Student: The target is an HTH arsR-type domain-containing protein from Propionibacteriales.

Target sequence: MPRIIRPDPVPPMSVTIATRVFASEVLVGLIRYYGQNPGSQTEAAAALDLTTQLVSSNTRLLIDAGVVVEQEKGSGRRGGKYAVDKQRVRELADALLRYSLGE

Starting minibinder: SALSSATKAALLELYREIAEEFGEYLRSQGVSETMMMSAERRMWLAYRRAVSAMDEAEEEVSEEEAKRKVRRALQETIAEIRREVREAARESD

Structure prediction before any mutation:
């Protein structure tokens, strides 16, 4: 029989998401950057000395997790200003801690 | 703010209970990890929208009323996701 790899108890999905969102210095750095400096991916790439491709793929992950949101003004068809949902980030981090500490 | 700090804390605990229970249901249905992650994000967004709407209100909202509104918003989202899960299961069979 295949060995069960997952912990017991099985973590809530928010914990699984948190492990991906906080998985690297690039991801955490982008969260910090957009949280302090809502703006474009090009600006983030320049500020952090990262390639635009790396910023694009990691920003997509953060958007899919609900951590980064496109801040649109007016019609909403012009992308390119990204900000952080700070409540989302706090809840993901809190979920990770609660699970890790057995709470 | 129409919501006290104590009420906001109670609402977050209610969200956590409902979201965890629904996540266990989804896992029991064998849905993909992608679908489970999307569902979790949608539950969070529904929760946040409900809380924001109440917090922006002029009148104070009691803890009991706030819980009812949050539960309703989450249950509506749950119903939507359950329909999607059933539809996906039929297409896979």
């Amino acid at each position: 029989m295949p060995r069960i790899i997952r912990p017991d108890p099985v973590p809530p999905m928010s914990v699984t998401i948190a492990t991906r969102v906080f998985a690297s210095e690039v991801l955490v750095g982008l969260i910090r950057y957009y949280g302090q400096n809502p703006g474009s991916q090009t600006e983030a790439a320049a500020a952090l000395d990262l390639t635009t491709q790396l910023v694009s793929s990691n920003t997509r992950l953060l958007i899919d997790a609900g951590v980064v949101v496109e801040q649109e003004k007016g019609s909403g068809r012009r992308g390119g200003k990204y900000a952080v949902d700070k409540q989302r980030v706090r809840e993901l981090a809190d979920a990770l801690l609660r699970y890790s500490l057995g709470e | 703010s129409a919501l006290s700090s104590a009420t906001k804390a109670a609402l977050l605990e209610l969200y956590r209970e409902i979201a965890e229970e629904f996540g266990e249901y989804l896992r029991s249905q064998g849905v993909s990890e992608t679908m489970m992650m999307s569902a979790e994000r949608r539950m969070w967004l529904a929760y946040r929208r409900a809380v924001s709407a109440m917090d922006e209100a002029e009148e104070e909202v009691s803890e009991e009323e706030a819980k009812r509104k949050v539960r309703r918003a989450l249950q509506e989202t749950i119903a939507e996701i359950r329909r999607e899960v059933r539809e996906a299961a039929r297409e896979s069979d």

Tutor: Every structure and binding effect here is computed, not measured.

Student: Is predicted binding diminished by S38N and E40S, in the binder's second helix?

Tutor: No, it is greatly enhanced. Glu40 forms a salt bridge with target Arg88 but also lies against nonpolar Met13 and Ile17. Ser40 hydrogen-bonds to Arg88 and still touches Met13, perhaps fitting better because it is small and neutral. Asn38 grazes target Asp64, where Ser38 had no steady contact. Neither mutation is isolated, and both enter the incumbent, our best design so far.

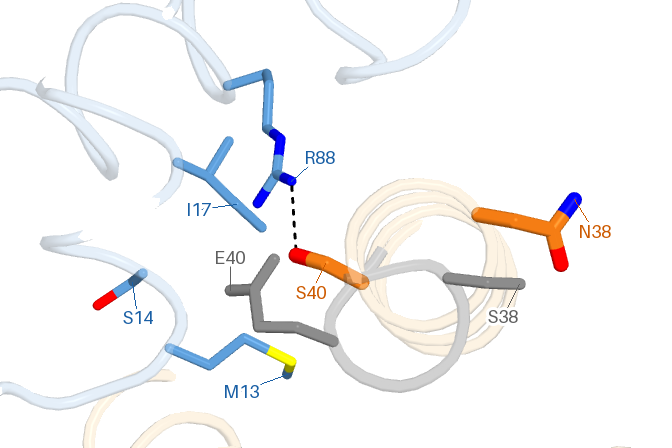
E40S and S38N near target Met13, Ser14, Ile17 and Arg88, with old side chains gray, new ones orange and target residues blue. The close-ups each come from a single predicted structure, whose polar contacts are dashed; the discussion ignores those that don't recur across predictions.

Student: True or false: adding R27Y, E33D and R41G would cost some binding.

Tutor: False; a gain is predicted. In the first helix, Tyr27 keeps arginine's hydrogen bonds to target Thr16 and the Pro11 backbone, while replacing a like-charge encounter with Arg6 by packing against it and Met13. Asp33 pairs with target Arg6 as well as Arg20. Gly41 gives up arginine's hydrogen bond to the target's Asp64 backbone. The credit cannot be divided, and all three carry forward.

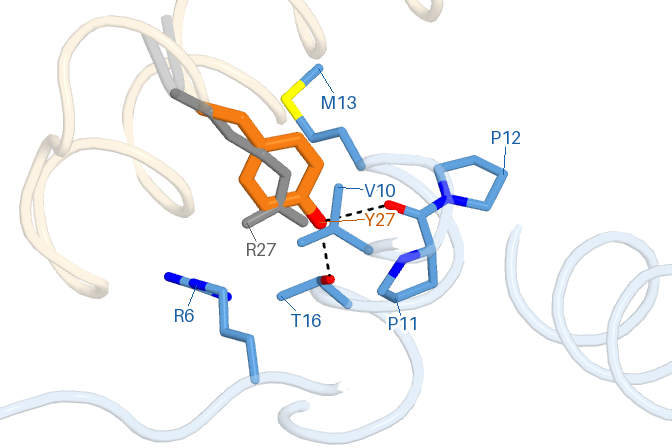
R27Y with target Arg6, Val10, Pro11, Pro12, Met13 and Thr16.

Student: How does G41L compare with the incumbent?

Tutor: It probably underperforms. Glycine only skims target Asp64, Ala65, Gly66 and Arg88. Leucine presses against Asp64, while binder Arg16 trades its salt bridge with target Glu91 for one with Asp94. I infer that added bulk shifts the fit, so Gly41 stays.

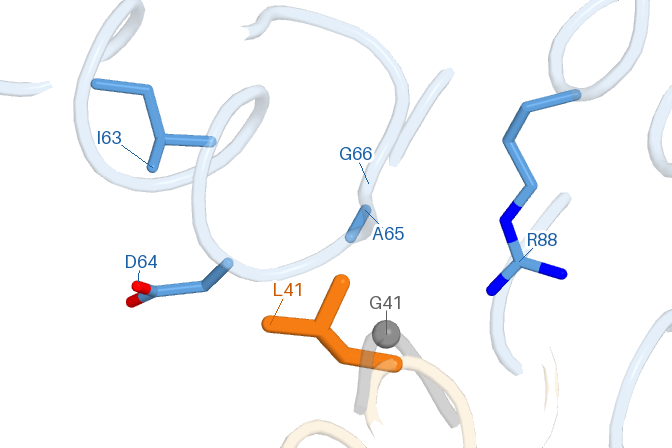
G41L beside target Ile63, Asp64, Ala65, Gly66 and Arg88.

Student: How does R16V, in the first helix, stack up?

Tutor: Behind the incumbent, by prediction. Arg16 lies along target Glu91 and forms a salt bridge with it, whereas valine makes no lasting contact. That pairing seems worth the closeness of the target's positive Arg98.

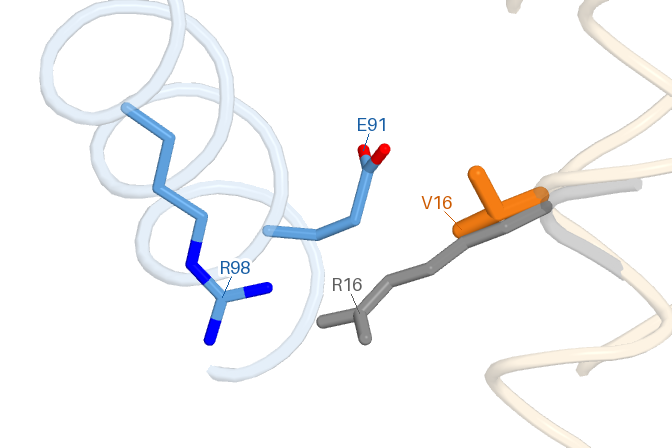
R16V with target Glu91 and Arg98.

Student: If M37I were the only difference, would binding remain the same?

Tutor: No, it is expected to increase. Both side chains rest on target Ile17, Arg20, Asp64 and Ala65, and isoleucine actually loses methionine's reach to Leu61. The contacts don't explain the gain, though a stiffer side chain may cost less to hold in place. Ile37 joins the incumbent.

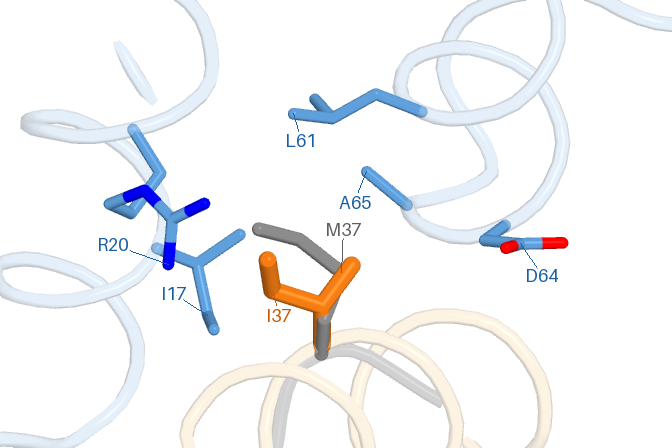
M37I among target Ile17, Arg20, Leu61, Asp64 and Ala65.

Student: Would R48Y, farther along the second helix, outcompete the incumbent for the target?

Tutor: No, it would plausibly lose. Arg48 makes a salt bridge to target Asp85 and a hydrogen bond to Gln87. Neutral tyrosine merely brushes Asp85, suggesting this site favors a positive charge.

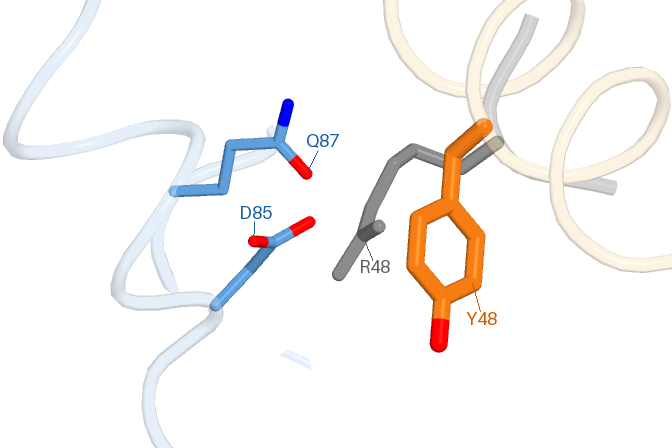
R48Y with target Asp85 and Gln87.

Student: Do L12M and Y15R, in the first helix, diminish binding?

Tutor: No, it is predicted to stay about level. Met12 sits more firmly on target Gln87 than leucine does. Arg15 gains a salt bridge to target Glu91 but puts positive charge near Arg88, which tyrosine only grazes. These effects may cancel, and neither mutation is kept.

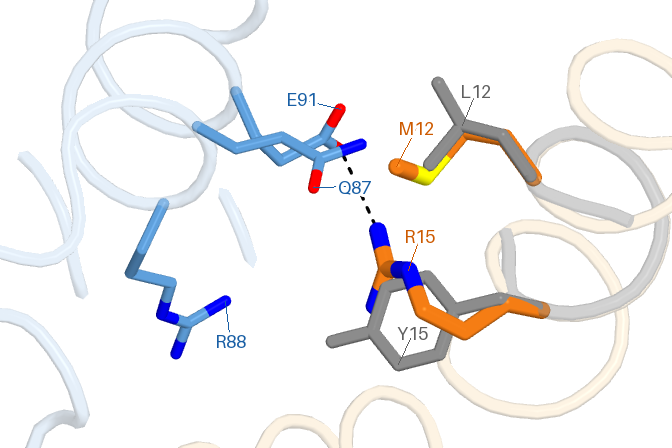
Y15R and L12M near target Gln87, Arg88 and Glu91.

Student: True or false: E20D, R48K and S52A together would cost binding.

Tutor: False; modelled binding is retained, though not improved. Lys48 preserves arginine's salt bridge to target Asp85 and hydrogen bond to Gln87, consistent with charge mattering there. Asp20 adds hydrogen bonds to target Met13 and Ser14, where glutamate only brushes Pro12. Position 52 stays clear of the target. The incumbent stands.

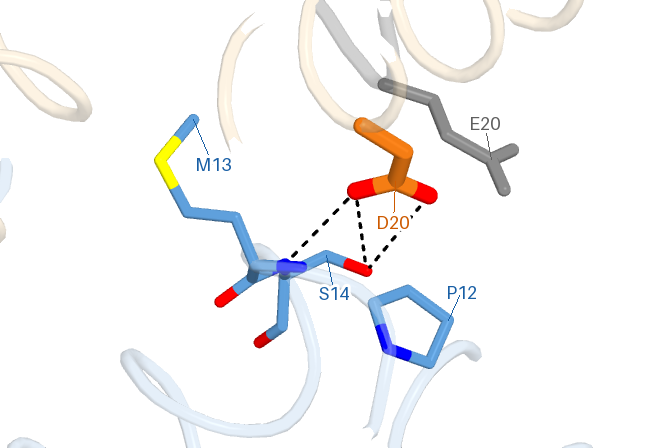
E20D with target Pro12, Met13 and Ser14.

Student: How would you evaluate L12S with W44M?

Tutor: It probably underperforms by a wide margin, and no reliable bound arrangement emerges. In the incumbent, Trp44 hydrogen-bonds to target Asp85 and spreads across Gln87, Arg88 and Glu91, while Leu12 makes only glancing contact. Losing the broad ring is the likelier cause, but this step cannot separate the two.

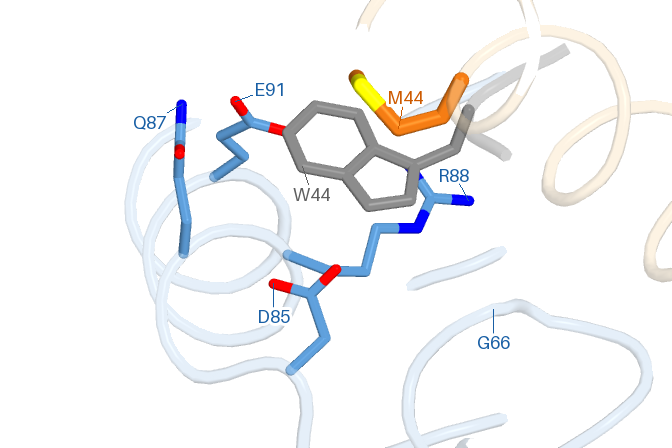
W44M near target Gly66, Asp85, Gln87, Arg88 and Glu91.

Student: Where does E20D with M36L stand against the incumbent?

Tutor: Roughly level in the predictions. Met36 touches target Met13, and leucine extends that to Thr16 and Ile17, staying nonpolar on a largely nonpolar patch. Asp20 again bonds to target Ser14. The extra contacts bring no evident gain, so neither is adopted.

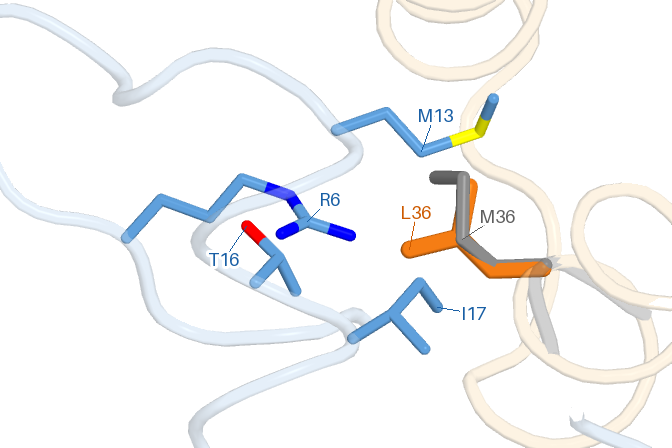
M36L with target Arg6, Met13, Thr16 and Ile17.

Student: With Y27F, I37M and R48H as the only differences, would binding stay the same?

Tutor: No, it is computed to fall sharply. Phe27 keeps the ring's packing but, lacking a hydroxyl, loses the hydrogen bonds to target Pro11 and Thr16. Met37 regains target Leu61 yet reverses a favorable mutation. His48 gives up the salt bridge to target Asp85 and the bond to Gln87. Each could contribute.

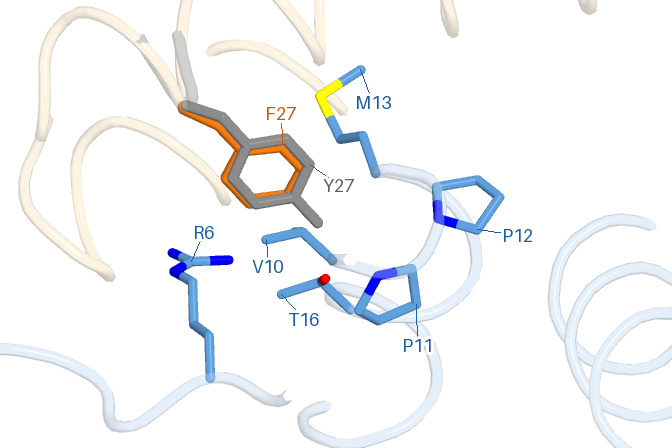
Y27F with target Arg6, Val10, Pro11, Pro12, Met13 and Thr16.

Student: Would E20D alone outcompete the incumbent?

Tutor: Plausibly not; they look evenly matched. Aspartate settles against target Pro12 and hydrogen-bonds to Ser14, but binder Arg16 and Arg48 lose their packing on target Glu91 and Gln87. One gain may be paid for elsewhere, and Glu20 remains.

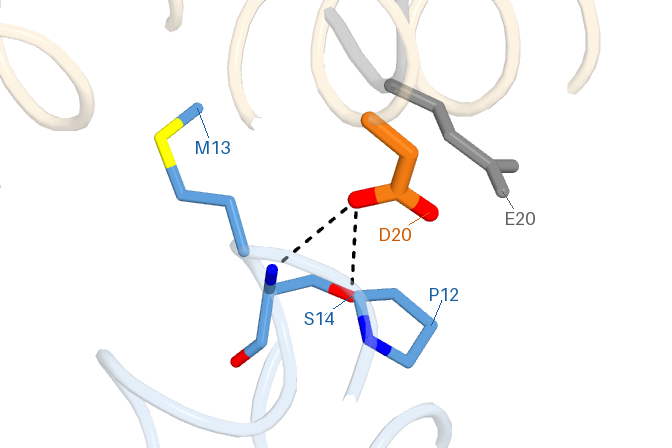
E20D beside target Pro12, Met13 and Ser14.

Student: Is binding diminished by E58G, in a binder loop, with E64S, in its third helix?

Tutor: No, it is predicted to be essentially unchanged. Neither position holds a contact with the target before or after, which probably explains the indifference. We keep the incumbent.

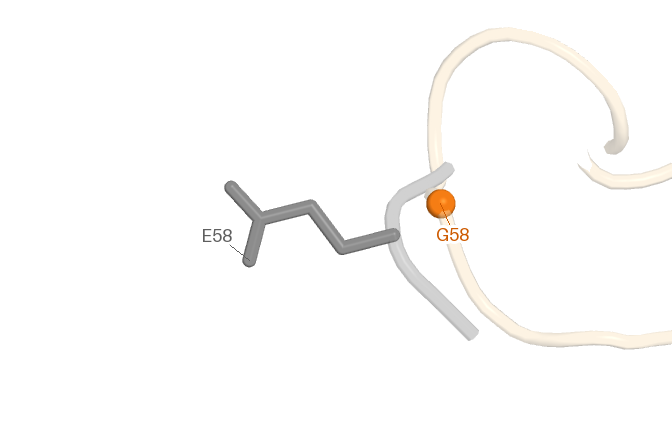
E58G, with no target residue close enough to draw.

Student: True or false: G41H would cost binding.

Tutor: True, and the predicted loss is large. Where glycine hardly touches, histidine hydrogen-bonds to the target's Asp64 backbone and lies on Ala65 and Gly66, but binder Ile37 loses its contact with target Arg20. As with leucine, a side chain here may keep the helix from seating closely.

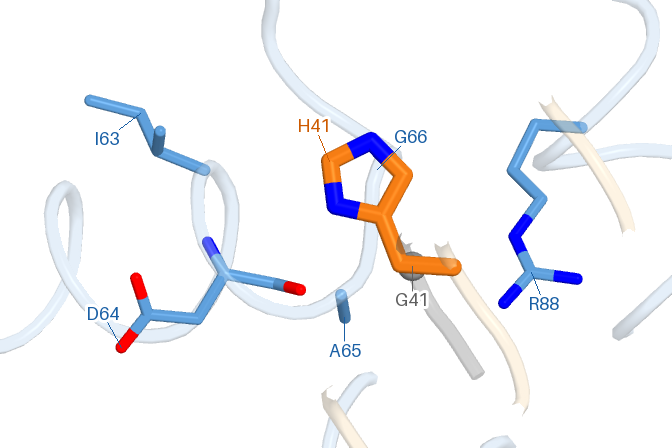
G41H beside target Ile63, Asp64, Ala65, Gly66 and Arg88.

Student: How do Y27W, I37H and S40L together compare with the incumbent?

Tutor: They probably underperform badly, with no trustworthy placement from which to read new contacts. Tryptophan lacks Tyr27's hydroxyl, histidine brings polarity to target Ile17 and Ala65, and leucine cannot make Ser40's hydrogen bond to target Arg88. Any of these might be responsible.

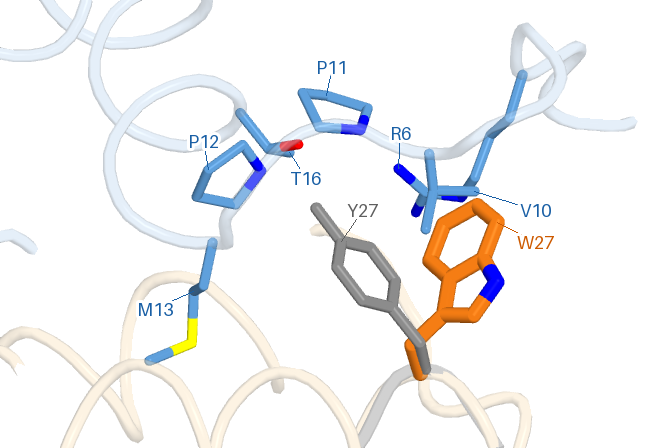
Y27W, laid onto the earlier design's pose, near target Arg6, Val10, Pro11, Pro12, Met13 and Thr16.

Student: How do M36R and Y47D stack up?

Tutor: Far behind, as modelled. Arg36 only skims target Met13, where methionine packs, and Asp47 loses tyrosine's faint contact with target Gln87. Binder Tyr27 also loses Met13 and its bond to Pro11. A charge may disrupt this nonpolar patch, though Y47D could share the blame.

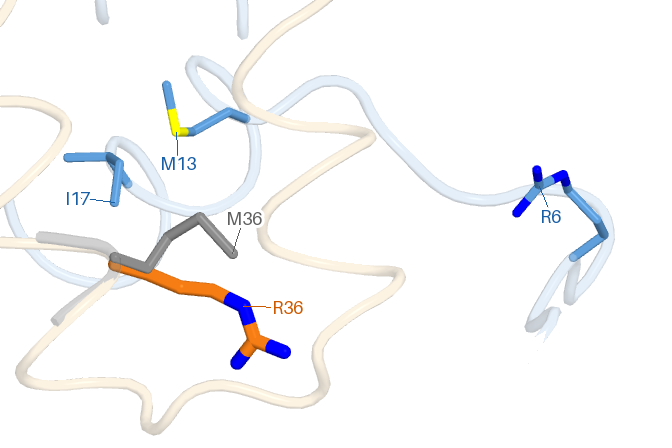
M36R with target Arg6, Met13 and Ile17.

Student: If M36L, D55E and S62A were the only differences, would binding remain the same?

Tutor: Yes, about the same is expected. Leu36 again adds target Thr16 and Ile17 to methionine's contact with Met13, while binder positions 55 and 62 stay off the interface. Either nonpolar residue seems to serve at 36, and the incumbent is unchanged.

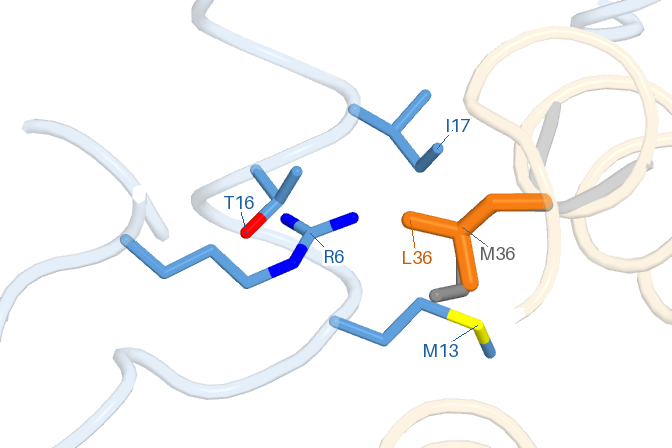
M36L near target Arg6, Met13, Thr16 and Ile17.

Student: Which design is best overall?

Tutor: The one carrying R27Y, E33D, M37I, S38N, E40S and R41G, predicted to bind far better than the start.

Final sequence: SALSSATKAALLELYREIAEEFGEYLYSQGVSDTMMINASGRMWLAYRRAVSAMDEAEEEVSEEEAKRKVRRALQETIAEIRREVREAARESD

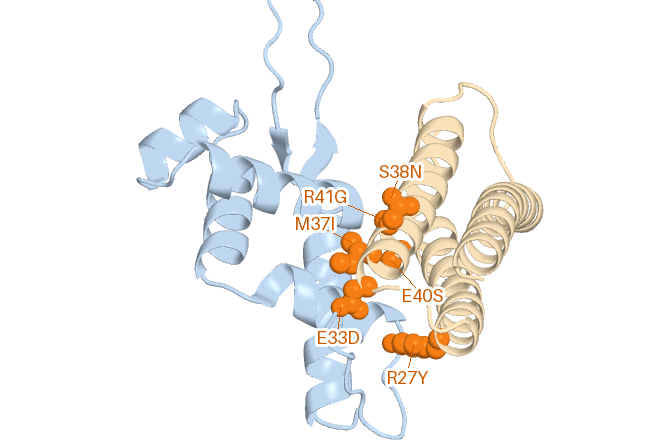
The final complex, with the target pale blue, the binder pale orange and side chains that differ from the start as orange spheres.

Student: What does this target want from a binder?

Tutor: The predictions favor nonpolar side chains over the target's Met13 and Ile17: methionine or leucine at binder position 36, and isoleucine at 37. Beside them they favor a small hydrogen-bonding Ser40 facing target Arg88, and glycine at 41, where bulk fares poorly despite making contacts.

Binder Tyr27 and Trp44 each combine a broad ring with hydrogen bonding, the first around target Val10 to Thr16 and the second across Asp85 to Glu91. Complementary charges complete the interface: binder Arg16 for target Glu91, Asp33 for Arg20, and arginine or lysine at 48 for Asp85.

The predictions argue against enlarging position 41 or removing the positive charge at 16 or 48. Less certainly, since those mutations come in groups, they discourage replacing Tyr27 or Trp44, putting a charge at 36, or putting histidine at 37 or leucine at 40.